How does a small protein hold on to a surface that offers mostly hydrocarbon? The target is a membrane protein from Micromonosporaceae, or possibly one domain of it. Its largely helical site is rich in nonpolar side chains, with serines, a glutamine and an arginine toward one end, so a binder faces both greasy and polar ground. All structures and binding outcomes here are computed predictions, not laboratory measurements.

Target sequence: MILLTFAIVQAGLFYFAQSIALGAATQGVSAGRGYQADAAAGQRRASNFLNSVGVGLDDPQVTVIRTATEIRVTVTGHAVSVLPGLTWTVTKTAHGPIERPTTP

The starting minibinder, 72 residues long, meets the site with two helices: SDEEALRDLLAYLEGFRGKVEKYLAKVQAENPDDEGEKANQREDIARTKAEIALLSAMISLVEASIVAVQNN

Here is the predicted structure of the unmutated complex.
Amino acid sequence: MILLTFAIVQAGLFYFAQSIALGAATQGVSAGRGYQADAAAGQRRASNFLNSVGVGLDDPQVTVIRTATEIRVTVTGHAVSVLPGLTWTVTKTAHGPIERPTTP
Amino acid sequence: SDEEALRDLLAYLEGFRGKVEKYLAKVQAENPDDEGEKANQREDIARTKAEIALLSAMISLVEASIVAVQNN
């Protein structure tokens, strides 16, 4: 009984880590897609989201790639583990187009 | 013991839910003017509510498991 309970809770904690990582990635895209924004704006927004939530994703890393036309934000980290000796790695990526001005 | 491990997990999950509920209250208190930020807020609220619901279900499962251990 106890092992099944811990396994089900672990699956739930893995889901939370995925949800939080995706939320952070999405927030980073929203902030970093402005035509005058940069990759650092995306990184700050995603990191601020992770710090504001404060639980559920351990050792988060935010990677932002911004090109002329797109921004990509990837968030990685670990789910909280209640099962000894196991590591639950999470990776989520969000994409978005760079805002375009009407004309130069 | 098994009961002790389950009670530690329960306390952890309750703290976890409390922090997520605090975050939800913070997001709900914001009043963004921009439509893009309003859409982000709606998505953030919806995701966070689903997270709290799942935490509550996990808490109920752990509570039931404690009762089962006590009755063995």
């Amino acid at each position: 009984m106890i092992l099944l309970t811990f396994a089900i809770v672990q699956a739930g904690l893995f889901y939370f880590a995925q949800s939080i990582a995706l939320g952070a990635a999405t927030q980073g895209v929203s902030a970093g897609r402005g035509y005058q924004a940069d990759a650092a704006a995306g990184q700050r927004r995603a990191s601020n989201f992770l710090n504001s939530v404060g639980v559920g994703l351990d050792d988060p890393q935010v990677t932002v790639i911004r090109t002329a036309t797109e921004i990509r934000v990837t968030v990685t980290g670990h789910a909280v583990s209640v099962l000894p000796g196991l590591t639950w790695t999470v990776t989520k990526t969000a994409h978005g187009p760079i805002e375009r001005p009407t004309t130069p | 013991s098994d009961e002790e491990a389950l009670r530690d997990l329960l306390a952890y999950l309750e703290g976890f839910r409390g922090k997520v509920e605090k975050y939800l209250a913070k997001v709900q208190a914001e009043n963004p003017d921009d439509e893009g930020e309003k859409a982000n807020q709606r998505e953030d609220i919806a995701r966070t509510k689903a997270e709290i619901a799942l935490l509550s279900a996990m808490i109920s499962l752990v509570e039931a498991s404690i009762v089962a251990v006590q009755n063995n």

Each variant changes the binder and is compared with the working design, the best so far. Changes carry forward only if predicted binding improves.

## Variant 1

Q: True or false: with Y12→V and M58→K, the binder no longer binds as well as the starting design.

A: True, it is predicted to bind less well. On helix 1, V12 loses the tyrosine's contact with target V80. On helix 2, M58 lies against target V9, G12, L13 and F16, while K58 keeps only V9 and G12. Binder F16 picks up target V80, but the lost packing, a charge in greasy surroundings, or both probably outweigh that.

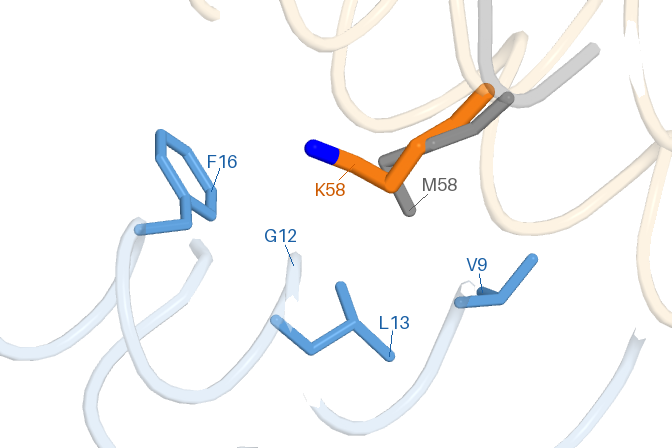
M58→K near target V9, G12, L13 and F16, with the old side chain gray, the new one orange and target residues blue. The close-ups each come from a single predicted structure, whose polar contacts are dashed; only those that persist from model to model count as bonds in the text.

## Variant 2

Q: Do E37→Q and N40→E, on helix 2, weaken binding?

A: No, predicted binding looks unaffected. Neutral Q37 gives up the salt bridge to target R45, but E40 forms its own, and trades a hydrogen bond to target S30 for contact with Q27. The relocated charge pair may compensate.

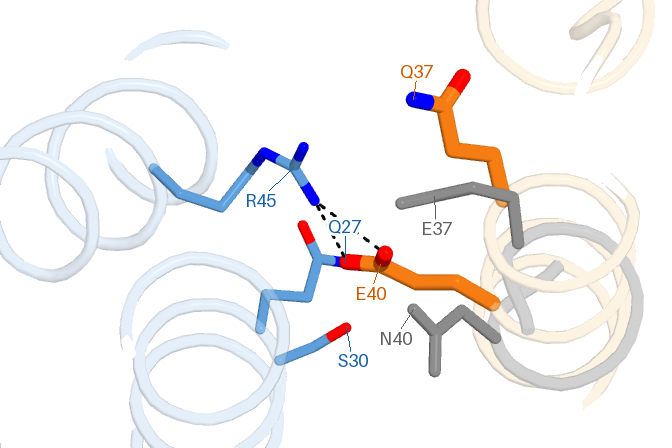
N40→E and E37→Q with target Q27, S30 and R45.

## Variant 3

Q: Would K26→Y, on helix 1, disrupt binding?

A: No, modelled binding looks undisturbed. The lysine hydrogen-bonds to target S52, which the tyrosine only grazes. That bond seems to contribute little, perhaps because water competes for it.

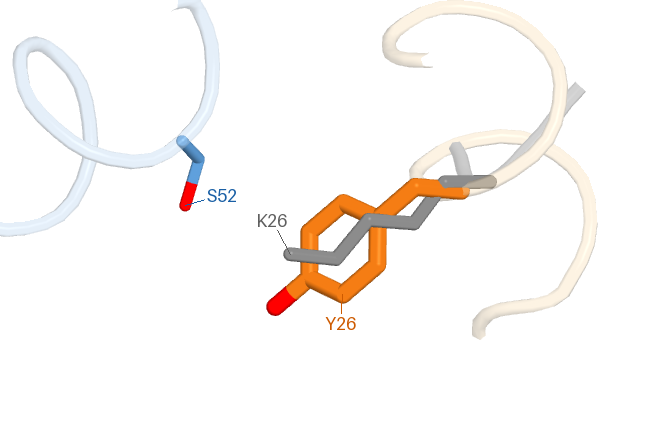
K26→Y beside target S52.

## Variant 4

Q: Are K49→V and S60→A tolerated without loss of affinity?

A: Yes, with predicted affinity about unchanged. Neither helix 2 position has a lasting contact with the target before or after, which probably explains why the charge and hydroxyl can go.

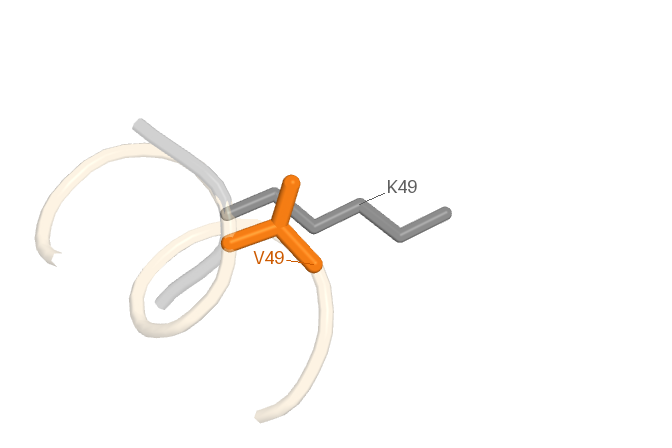
K49→V, with no target residue close enough to draw.

## Variant 5

Q: What is the impact of D44→Y on binding strength?

A: Predicted strength falls sharply. On helix 2, D44 only brushes target Q27 and F49. The tyrosine settles against F49, while binder E51 loses its packing against target S19. The bulky ring may shift the helix, so a new contact need not be a net gain.

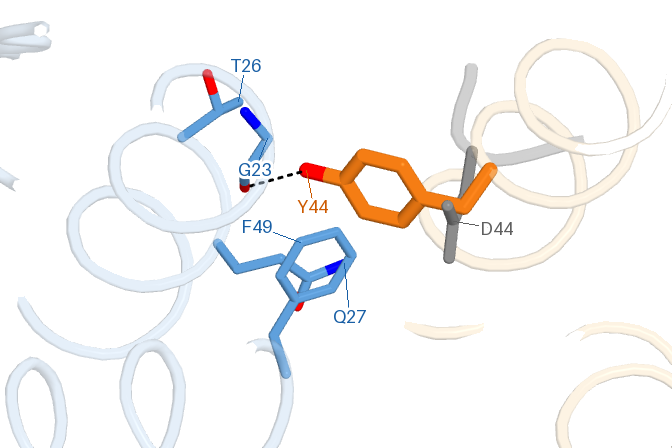
D44→Y among target G23, T26, Q27 and F49.

## Variant 6

Q: True or false: with D2→I and D44→E, the binder no longer binds as well as the working design.

A: True, it is predicted to bind far less well. Binder position 2, at the start of helix 1, loosens its contact with target I2, and E44 hardly reaches target F49. Binder V69 gains contact with target I2, but the E37 salt bridge to target R45 goes, as does E51's packing against target S19. Both larger residues at 44 accompany that last loss, which casts suspicion there, though D2→I may share the blame.

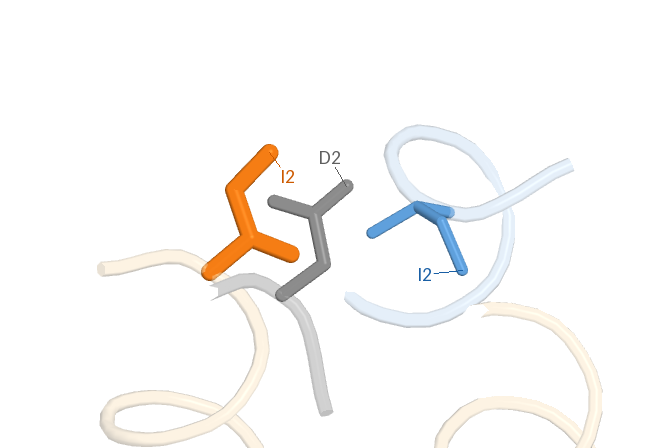
Binder D2→I beside target I2.

## Variant 7

Q: Do R47→V and L54→M, on helix 2, weaken binding?

A: No, computed binding is about the same. V47 leaves target G23 and just skims S19. M54 keeps target Y15 and exchanges F16 for G12, so flexible, nonpolar methionine appears able to stand in for leucine.

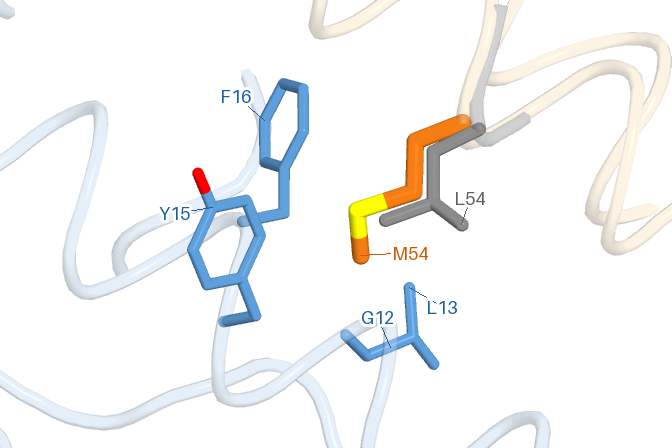
L54→M with target G12, L13, Y15 and F16.

## Variant 8

Q: Would E51→Q disrupt binding?

A: No, predicted binding holds steady. In the middle of helix 2, both side chains rest against target F16 and S19 and hydrogen-bond to S19. An amide can do this much as a carboxylate does, so the charge seems dispensable.

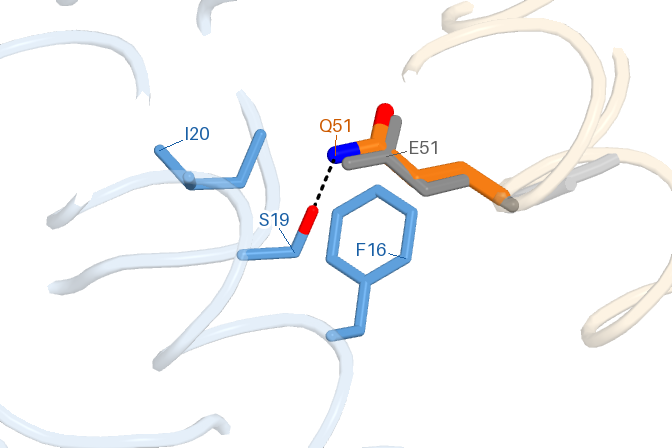
E51→Q with target F16, S19 and I20.

## Variant 9

Q: Are R47→N and L54→W tolerated without loss of affinity?

A: No, predicted affinity is lost. The shorter N47 no longer reaches target G23, while W54 retains target Y15 and F16. Other short residues at 47 are tolerated, so the tryptophan's bulk is the likelier cause, though the paired changes leave this unproven.

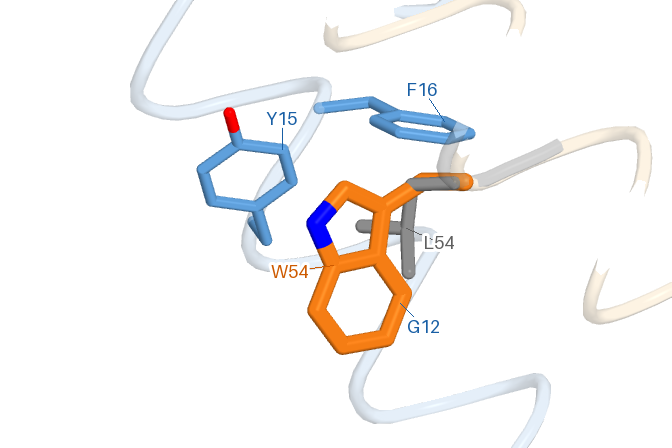
L54→W with target G12, Y15 and F16.

## Variant 10

Q: How does L9→W, on helix 1, affect binding strength?

A: Computed strength is essentially unaffected. The tryptophan keeps target F6 and V82, loses V9, and adds L13 and V80. This nonpolar patch seems to have room for a large ring without rewarding it.

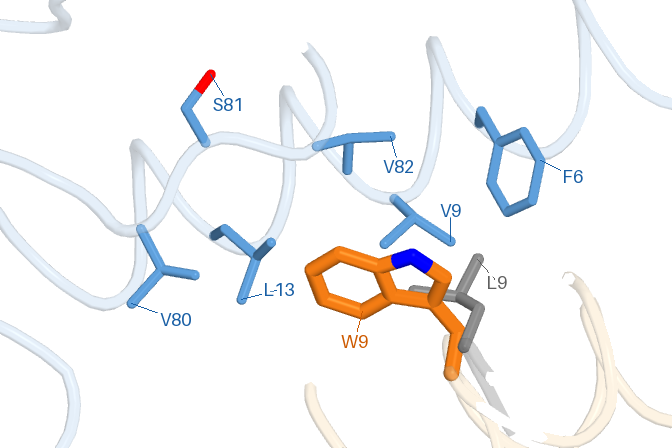
L9→W among target F6, V9, L13, V80 and V82.

## Variant 11

Q: True or false: with L13→A and Y23→R, on helix 1, the binder falls short of the working design.

A: True, modelled binding is weaker. Alanine is too short to keep the contact with target V9. R23 still meets target F49 and V53 but loses S52, and brings a charge where an aromatic ring lay. Either change could cost hydrophobic packing.

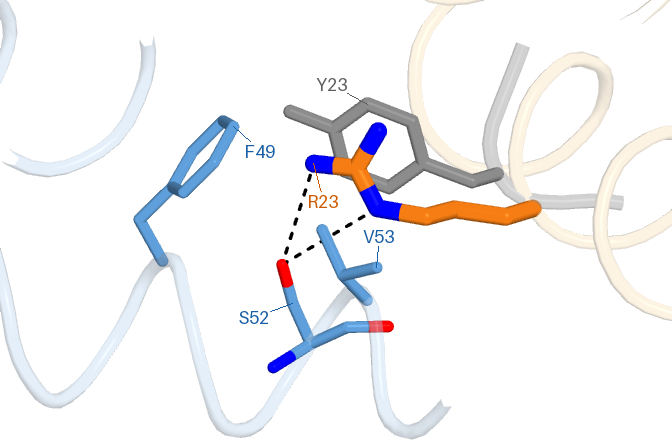
Y23→R with target F49, S52 and V53.

## Variant 12

Q: Does S65→L weaken binding?

A: Yes, in the prediction it does. Late in helix 2, S65 sits against target T5 and hydrogen-bonds to it. Leucine touches target M1, I2 and T5 but cannot form that bond. From this variant alone, either its size or the missing hydroxyl might be responsible.

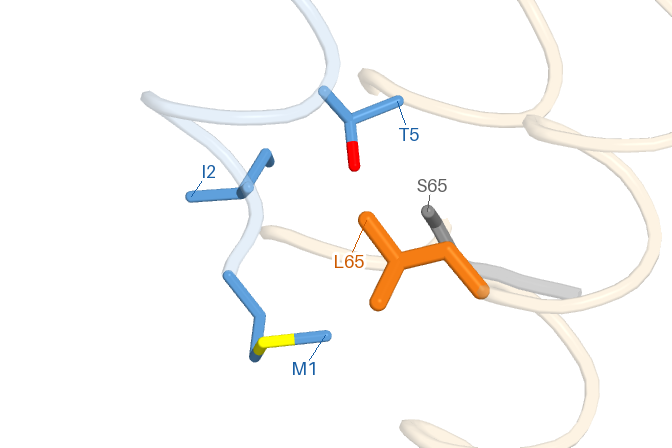
S65→L with target M1, I2 and T5.

## Variant 13

Q: Would R47→D and S65→A disrupt binding?

A: No, predicted binding looks undisturbed, and the start remains the working design. D47 loses target G23, while A65 stays against target T5 without a hydrogen bond. This suggests that leucine's trouble at 65 is size.

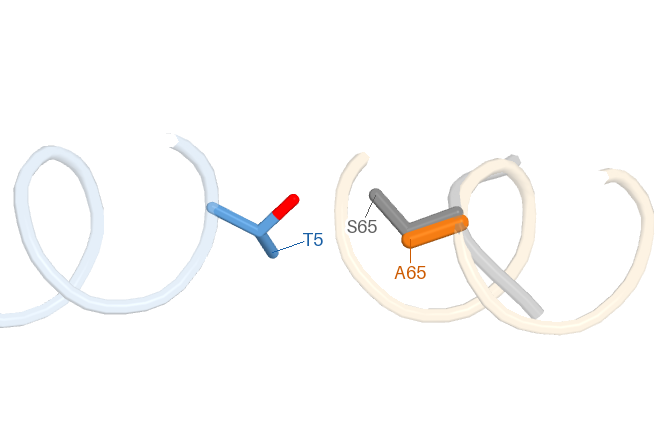
S65→A beside target T5.

## Variant 14

Q: Are M58→L and L61→I, on helix 2, tolerated without loss of affinity?

A: Yes, and predicted affinity even improves, so both enter the working design. L58 keeps target V9 and G12, adds I8, and lets go of L13 and F16. I61 touches target T5 and I8 more lightly than leucine does. Branched side chains may seat this helix better, but the contacts do not clearly explain the gain, and neither change can be credited alone.

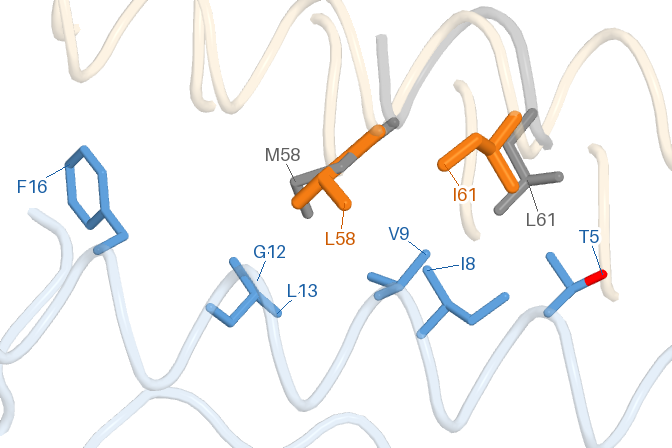
M58→L and L61→I with target T5, I8, V9, G12, L13 and F16.

## Variant 15

Q: What is the impact of L9→W with L54→Q on binding strength?

A: Predicted strength decreases. W9 again swaps target V9 for L13. In the working design, L54 covers target G12 and F16, whereas Q54 meets only Y15. Since L9→W alone is neutral in the starting design, a polar amide at the greasy position 54 is the more probable cause.

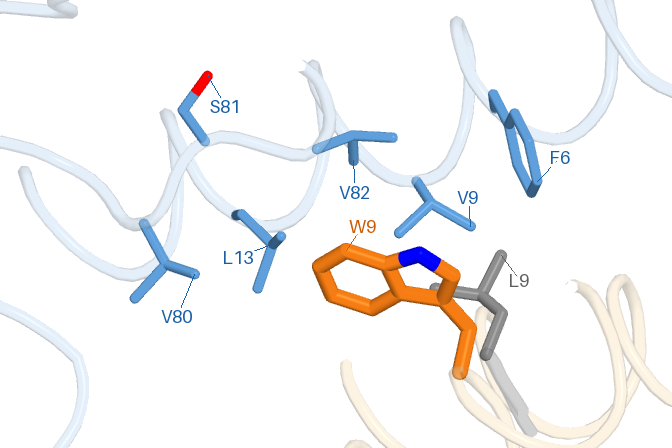
L9→W with target F6, V9, L13, V80 and V82.

## Variant 16

Q: True or false: with T48→S, the binder no longer binds as well as the working design.

A: False; it is predicted to bind better, and S48 carries forward. Neither residue at this helix 2 position steadily touches the target. Elsewhere, binder Y12 gains target V82, binder F16 loses target G56, and the N40 hydrogen bond moves from target S30 to Q27. Removing a methyl group may let the helices settle differently, though the contacts give no direct explanation.

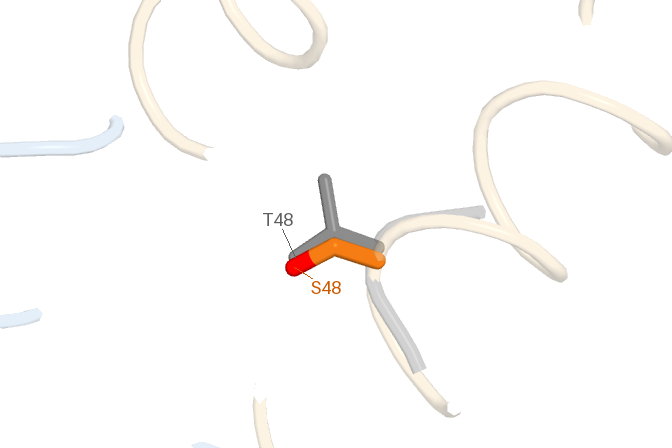
T48→S, with no target residue near enough to draw.

## Variant 17

Q: Does V62→Y, on helix 2, weaken binding?

A: Yes, predicted binding is far weaker. V62 lies just within reach of target T5 and V9. With tyrosine, the binder cannot be placed reliably, so its new contacts are unknown. Plausibly the ring is too large for the gap.

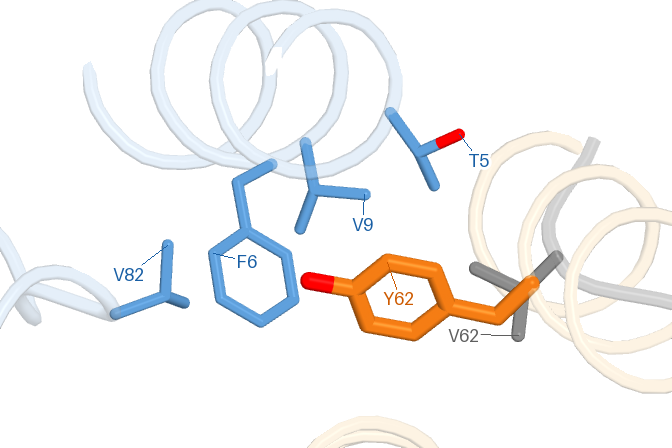
V62→Y with target T5, F6, V9 and V82.

## Variant 18

Q: Would R47→M disrupt binding?

A: Yes, modelled binding is badly disrupted. R47 now lies against target G23 and F49; methionine keeps G23 but trades F49 for L22, and binder N40 returns from target Q27 to S30. Earlier variants lose the arginine without harm, so it may matter more in this working design, or methionine may fit especially poorly. The contacts leave the size of the drop unexplained.

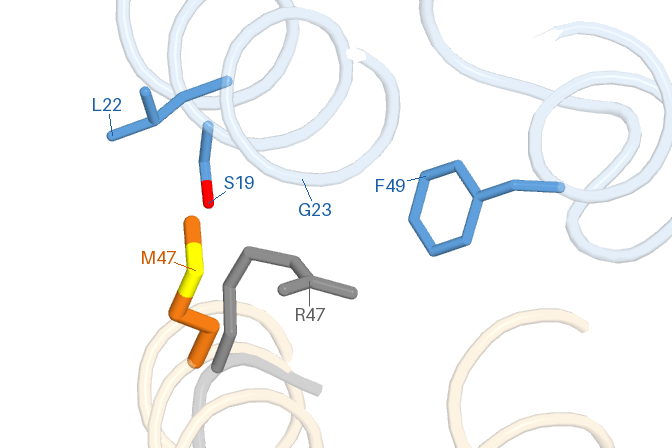
R47→M with target S19, L22, G23 and F49.

## Variant 19

Q: Is E51→F tolerated without loss of affinity?

A: No, predicted affinity drops steeply. Phenylalanine keeps target F16 and S19 and adds I20, but cannot hydrogen-bond to S19. Contacts also shift elsewhere: binder Y12 loses target V82, for example, and binder F16 exchanges target V80 for G56. Given that glutamine is tolerated, the ring may be covering a hydroxyl left without a partner, or nudging the binder out of place.

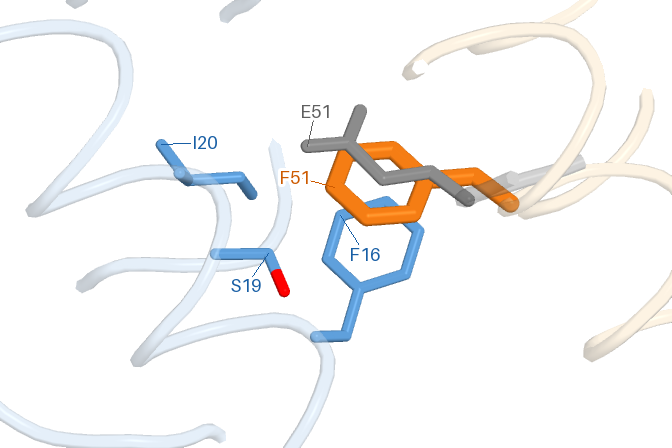
E51→F with target F16, S19 and I20.

## What the target wants

The best design of the series carries T48→S, M58→L and L61→I, and is predicted to bind far better than the start, with a confidently modelled interface.

Final sequence: SDEEALRDLLAYLEGFRGKVEKYLAKVQAENPDDEGEKANQREDIARSKAEIALLSALISIVEASIVAVQNN

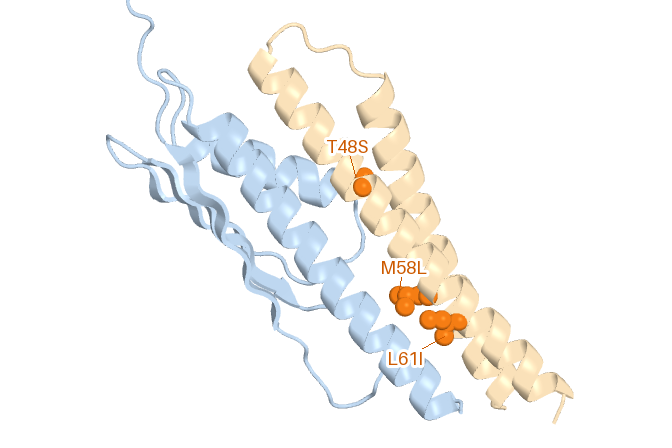
The final complex, with the target pale blue, the binder pale orange and the side chains that differ from the start as orange spheres.

The predictions favor a broad nonpolar face. On helix 1, binder L6, L9, Y12, L13, F16, V20 and Y23 cover the target's greasy side chains. On helix 2, binder L54, L55 and L58 cover the stretch around target G12 and F16. Leucine or methionine suits 54, and leucine at 58 does best together with isoleucine at 61.

They also favor a few polar partners: glutamate or glutamine at binder 51 for target S19, and an acid at 37 or 40 to pair with target R45. Small residues suit several other binder positions, namely aspartate at 44, serine at 48, valine at 62, and serine or alanine at 65. Arginine is the safest choice at 47 in the final design, although variants of the start tolerate its loss.

The predictions argue against aromatic rings at 44, 51 and 62, leucine at 65 and methionine at 47. Less certainly, because these changes come in pairs, they disfavor charges at 23 and 58, tryptophan or glutamine at 54, and trimming 12 or 13. Against this target, matching size and polarity appears to matter more than touching additional residues.